The target is a bacterial protein containing a pyridoxamine 5'-phosphate oxidase N-terminal domain. The site is a largely hydrophobic patch where loops meet strand and helix, with a leucine and two phenylalanines alongside an aspartate.

Target sequence: MISPEHQLLFKAILHNQKVAALATLHESEPFVSMTPFAVVPGGHGLVIHVSSLATHTKDMLLNASVGMMVMAPEGSAGTVLALPRVSIQGRAHQCRRESAGYEAVRQAYLDKFPESLELFGFGDFSLFTITPESVRFVAGFGRAMSITPAEFASILAG

Starting design, a 66-residue minibinder: MELSEEQKKKLKKIAKKHGGYAGYIILNHDVKDEKFLIELMDVIKKGPLSDKKKNSIIKDIEEVMK

Folding the sequences together gives this model.
């Protein structure tokens, strides 16, 4: 279903882009913010490192339902509607230090953002994993497709 | 409880003076009210900075709220 060319683009977007738009539910209304992100080990989701002082973190603790969008750099397409992008609906869960996957997730984030090491020393920062439930990929003009959670993991693991 | 524009300007100066964690938090979040500042000071008090750095940052933030 998903061509090798589109799989490579999908991978490039999620591995190379550093920031995502993050949508959370704030008092039952949409709230949108921006956060750095990395792909979790095994490719089954994304990870963010967020402060408990931030609105989006408080939102995710009360309601795990989130959206994320990552797009190719502006100007990488001839028209803005052709700009490649990935839209994710999913759930955010705190990756607690006590959990079995913590160190691997932490290392995946630090591999992408080594400058963030000192923030792990502050008590307000924690890792959240975003598990996809519905993914839409626009690879270019007229090239929108749905990506299943299984396909998401398969593409990003490889 | 909401911060004035003058208080927000003072916070930006504090963020530039101290840098690091406190600078990051103040510059990258919408610091609207004193509740945010109280929470920030609590994190700093409990955090890994030296006592000298903690005290300097906290004193500056407290001065904004006076």
């Amino acid at each position: 279903m998903i061509s090798p060319e589109h799989q490579l683009l999908f991978k490039a977007i999620l591995h190379n882009q550093k920031v995502a738009a993050l949508a959370t539910l704030h008092e039952s209304e949409p709230f949108v913010s921006m956060t750095p992100f990395a792909v979790v080990p095994g490719g089954h989701g994304l990870v963010i490192h967020v402060s408990s002082l931030a609105t989006h973190t408080k939102d995710m603790l009360l309601n795990a339902s989130v959206g994320m969008m990552v797009m190719a750099p502006e100007g990488s397409a001839g028209t803005v509607l052709a700009l490649p992008r990935v839209s994710i609906q999913g759930r955010a869960h705190q990756c607690r230090r006590e959990s079995a996957g913590y160190e691997a997730v932490r290392q995946a984030y630090l591999d992408k953002f080594p400058e963030s090491l000192e923030l792990f020393g502050f008590g307000d920062f924690s890792l959240f994993t975003i598990t996809p439930e519905s993914v839409r990929f626009v690879a270019g003009f007229g090239r929108a497709m749905s990506i299943t959670p299984a396909e998401f993991a398969s593409i990003l693991a490889g | 409880m909401e911060l004035s524009e003058e208080q927000k300007k003072k916070l930006k100066k504090i963020a530039k003076k101290h840098g690091g964690y406190a600078g990051y938090i103040i510059l990258n979040h919408d610091v609207k009210d004193e509740k945010f500042l109280i929470e920030l000071m609590d994190v700093i008090k409990k955090g890994p900075l030296s006592d000298k750095k903690k005290n300097s940052i906290i004193k500056d933030i407290e001065e904004v709220m006076k």

All structures and binding outcomes here were computed predictions, and nothing was measured experimentally.

In the starting design, Y21 on the binder's second helix lay against target F122, D124 and F125 and hydrogen-bonded to D124, while binder Y24 and I25 also met target F125. From the third helix, F36, E39 and L40 gathered around target L53, E39 formed a salt bridge with target K58, and V43 touched target D124. In the binder's loops, H29 rested on target A54, P48 on target G121 and F122, and L49 on target F122. Each trial mutated the best design so far, called the template, and was compared with it.

Trial 1, Y21N, was predicted to be harmful. The tyrosine had spanned target F122, D124 and F125, and with asparagine the binder could not be placed reliably. Asparagine can form hydrogen bonds, but it is much shorter and has no ring, so it probably could neither reach the aspartate nor cover the phenylalanines.

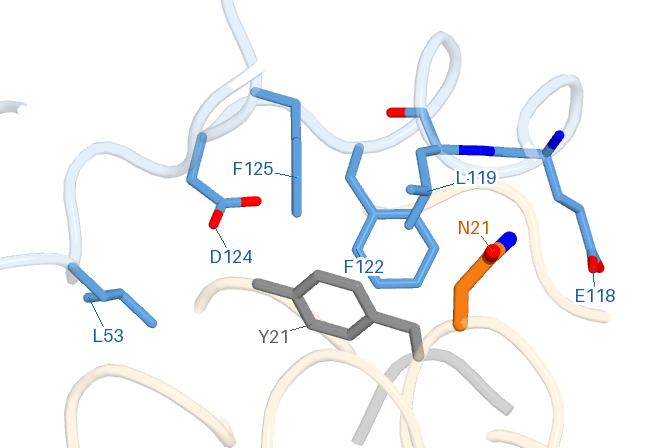
Y21N near target L53, E118, L119, F122, D124 and F125, with the old side chain in gray, the new one in orange and target residues in blue. Only one of the repeated predictions is pictured each time, with dashes for its possible hydrogen bonds; the description keeps to bonds found in a majority of the models.

In trial 2, L40Y was expected to reduce affinity. The leucine on the third helix had made a nonpolar contact with target L53, and the variant had no dependable binding mode. A larger ring with a polar tip may have fitted poorly among the side chains around that target leucine.

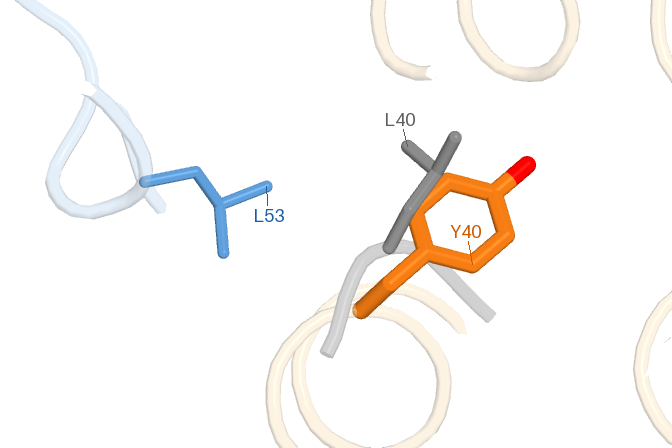
L40Y beside target L53.

Trial 3 made the loop mutation L49F, which was predicted to be harmful. L49 had leaned on target F122, but the binder's position became uncertain with phenylalanine. Although aromatic rings can pair well, the shape of leucine seems to have suited this spot better.

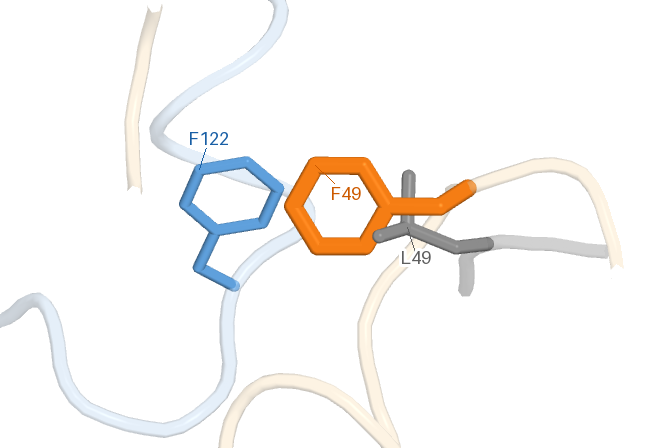
L49F next to target F122.

Y21F/F36A/L37R, in trial 4, was expected to reduce affinity. It removed the hydroxyl that bonded to target D124, cut away a ring that touched target L53, and put a charge at binder position 37, which had no consistent target contact. No trustworthy complex emerged, and the loss could not be assigned to any one mutation.

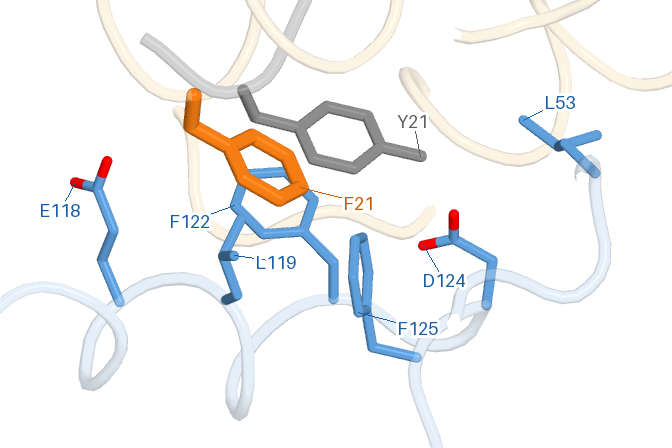
Y21F, with the variant laid onto the earlier design's pose, near target F122, D124 and F125.

Trial 5 combined Y24I/L40F/P48I and was predicted to be harmful. Binder Y24 had contacted target F125, L40 had met target L53, and P48 had covered target G121 and F122. All the replacements were hydrophobic, yet the binder's placement was unclear. This suggests that shape mattered as well as greasiness, although the individual effects could not be separated.

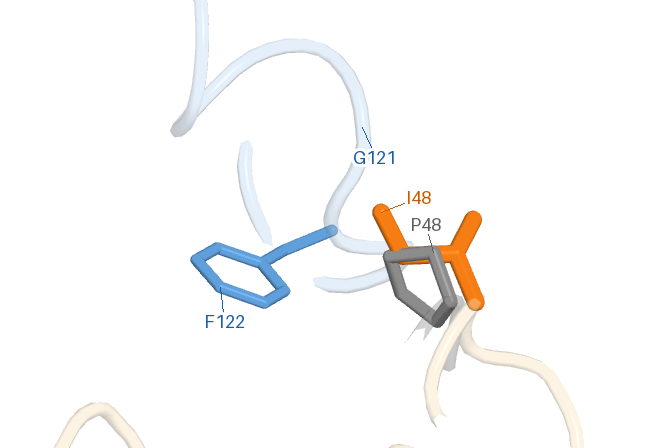
P48I beside target G121 and F122.

In trial 6, H29D was expected to enhance affinity greatly, and it entered the template. Where histidine had rested on target A54, the aspartate lay against target S33 and hydrogen-bonded to the backbone of target M34. Its neighbour, binder D30, now met target A54 and hydrogen-bonded to both the backbone and side chain of target T55, while binder F36 lost contact with target L53. Carboxylates readily accept hydrogen bonds from backbone amides and hydroxyls, so the gain plausibly came from the loop as a whole finding better polar anchoring.

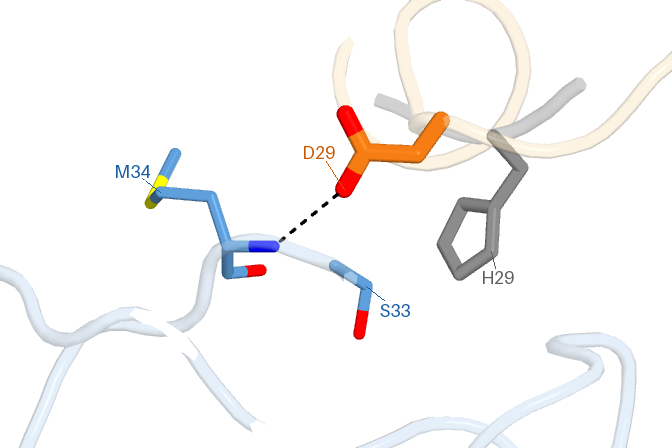
H29D, with the old binder laid onto the new pose, near target S33 and M34.

V43K, in trial 7, was predicted to be very harmful. In the new template, the valine sat against target L53 and D124, whereas the lysine variant gave no reliable arrangement. Lysine could in principle pair with the aspartate, but fitting a long, charged side chain beside the leucine probably cost more than such a pairing could repay.

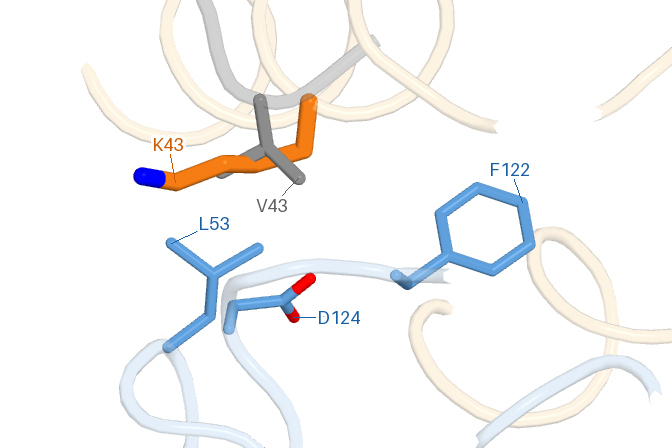
V43K among target L53, F122 and D124.

Trial 8 made Y21F alone, and it was expected to reduce affinity sharply. In the template, Y21 contacted target L119, F122, D124 and F125, with hydrogen bonds from its backbone to target E118 and from its side chain to D124. Phenylalanine lacks only the hydroxyl, yet the binder could no longer be positioned with confidence. Together with Y21N, this pointed to a need for a hydrogen-bonding group held at the full reach of the ring.

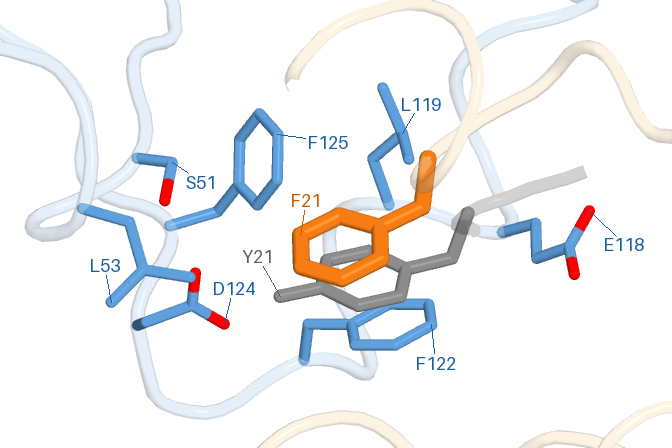
Y21F with target E118, L119, F122, D124 and F125 around it.

The mutation in trial 9, D29K, was predicted to be strongly harmful. The aspartate had touched target S33 and bonded to the backbone of target M34, and the lysine variant lacked a credible docking. Lysine is longer, oppositely charged and unable to accept that hydrogen bond, and any of these differences might have unsettled the loop.

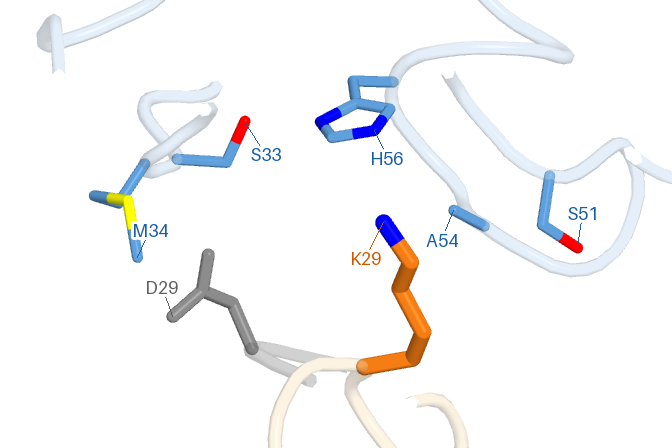
D29K, with the variant laid onto the earlier design's pose, near target S33, M34, S51, A54 and H56.

In trial 10, G20N was expected to reduce affinity substantially. This loop glycine, just before binder Y21, had only grazed target E118, yet with asparagine the modelled complex was unreliable. So slight a contact explains little. Glycine may have allowed a backbone turn or close approach that a side chain hindered.

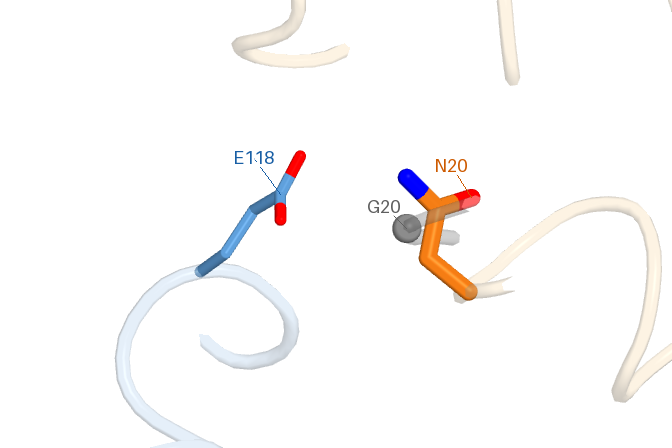
G20N beside target E118.

Trial 11, G23Q/N28M/V43I, was predicted to be helpful, and all three mutations were carried forward. Binder position 23 had no lasting target contact before or after. M28 settled against target L53 and A54, where asparagine had only brushed A54, and I43 kept the valine's contacts with target L53 and D124. Binder F36 regained target L53, while D29 lost its contacts with target S33 and M34, which were thus apparently dispensable here. Fuller nonpolar coverage of L53 is a reasonable explanation, but this trial alone could not credit any single mutation.

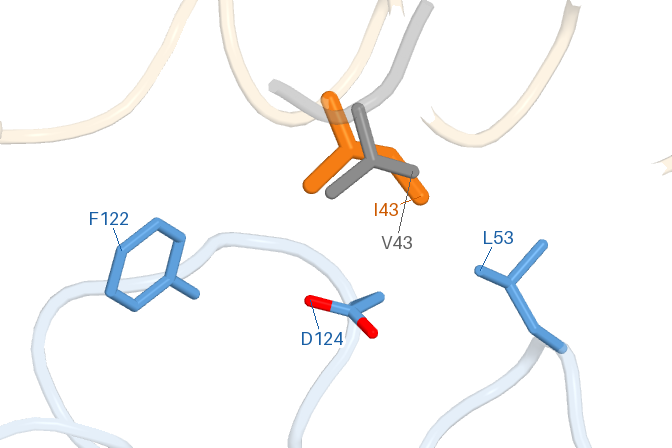
V43I among target L53, F122 and D124.

M28F, in trial 12, was expected to reduce affinity. The phenylalanine gave up the methionine's hold on target L53 and A54 and only skimmed target M34 and H56. Binder D30 also lost its contact with target A54. A flexible methionine could presumably follow this surface in a way that a rigid ring could not.

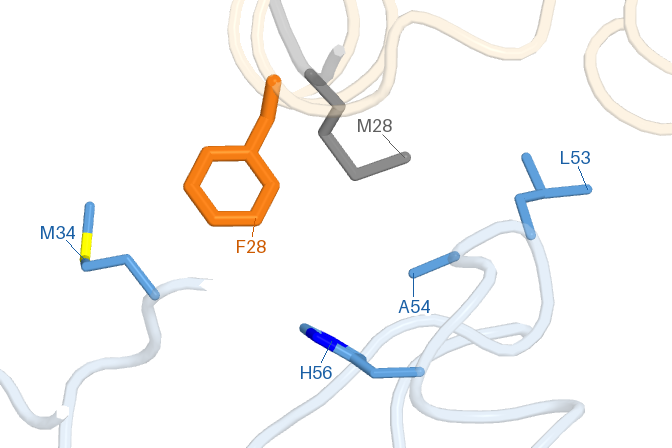
M28F near target M34, L53, A54 and H56.

Trial 13 introduced M1E, which was predicted to be helpful and joined the template. Neither residue at the binder's N-terminus made a steady contact with the target, so the contacts did not explain the gain.

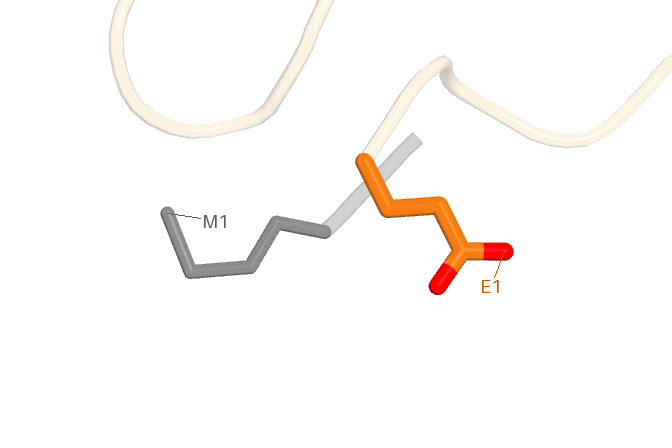
M1E, with the old binder laid onto the new pose and no target residue close enough to be drawn.

In trial 14, the reversion I43V was predicted to be harmful. Isoleucine in this template reached target L53, F122 and D124, whereas valine kept only D124, and binder I25 also came away from target L53. This isolated position 43 and suggested that the extra carbon of isoleucine helped fill the space between the target's leucine and phenylalanine.

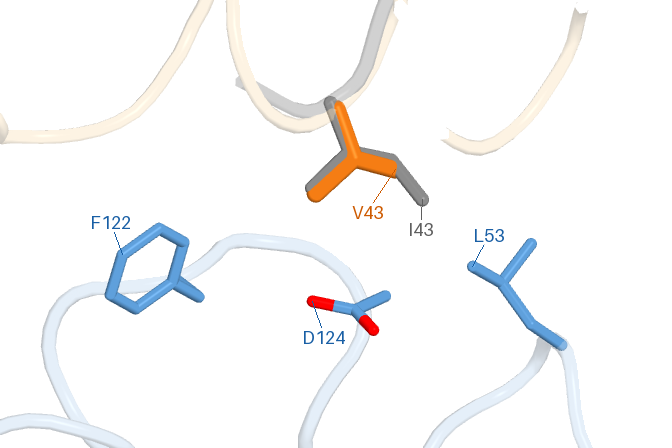
I43V among target L53, F122 and D124.

S50D, in trial 15, was predicted to be harmless but brought no clear gain, so the template kept its serine. Neither side chain engaged the target consistently, which fits a loop position able to tolerate an added charge.

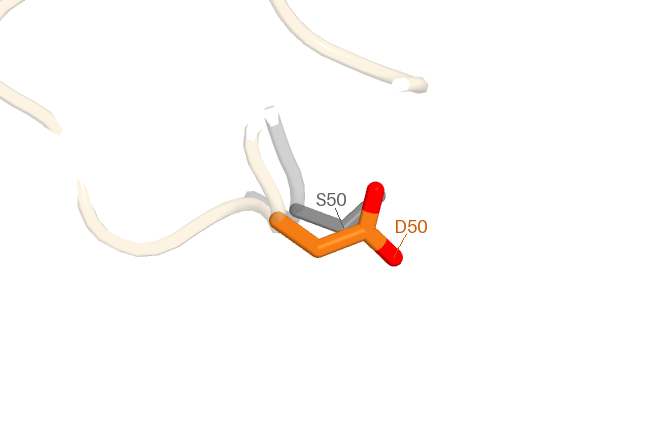
S50D, with no target residue near enough to be drawn.

Trial 16, M65L, was expected to reduce affinity. This position on the binder's fourth helix had no persistent target contact with either side chain, so the interface offered no explanation. An effect on the binder's own packing was possible.

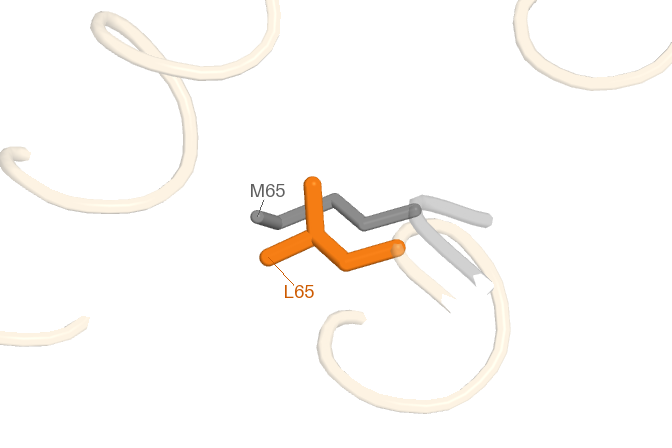
M65L, with no target residue within drawing range.

The best design was the one from trial 13, carrying M1E/G23Q/N28M/H29D/V43I. It was predicted to bind far better than the starting design, and its interface was modelled with confidence.

Final sequence: EELSEEQKKKLKKIAKKHGGYAQYIILMDDVKDEKFLIELMDIIKKGPLSDKKKNSIIKDIEEVMK

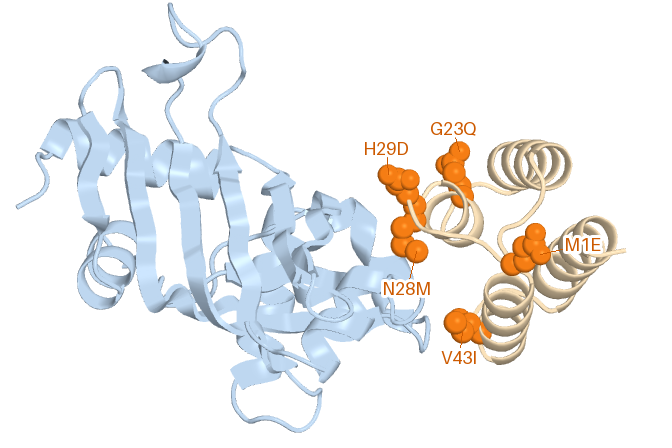
The whole final complex, with the target in pale blue, the binder in pale orange and the side chains that differ from the start as orange spheres.

Against this target, the predictions favor a tyrosine at binder position 21, with its ring against target F122 and F125 and its hydroxyl bonded to target D124. Binder Y24, I25, P48 and L49 complete the cover of those phenylalanines. Target L53 is best surrounded by well-fitted nonpolar side chains, here binder I25, M28, F36, L40 and I43, with methionine preferred to phenylalanine at 28 and isoleucine to valine at 43. The predictions also favor an acidic binder loop, with D30 hydrogen-bonded to target T55 and aspartate at 29, even though the latter's direct contacts did not persist.

They weigh against aromatic replacements at binder positions 28, 40 and 49, lysine at 29 or 43, and loss of the Y21 hydroxyl. They also favor keeping binder G20, E1 and M65, for reasons that the contacts left open.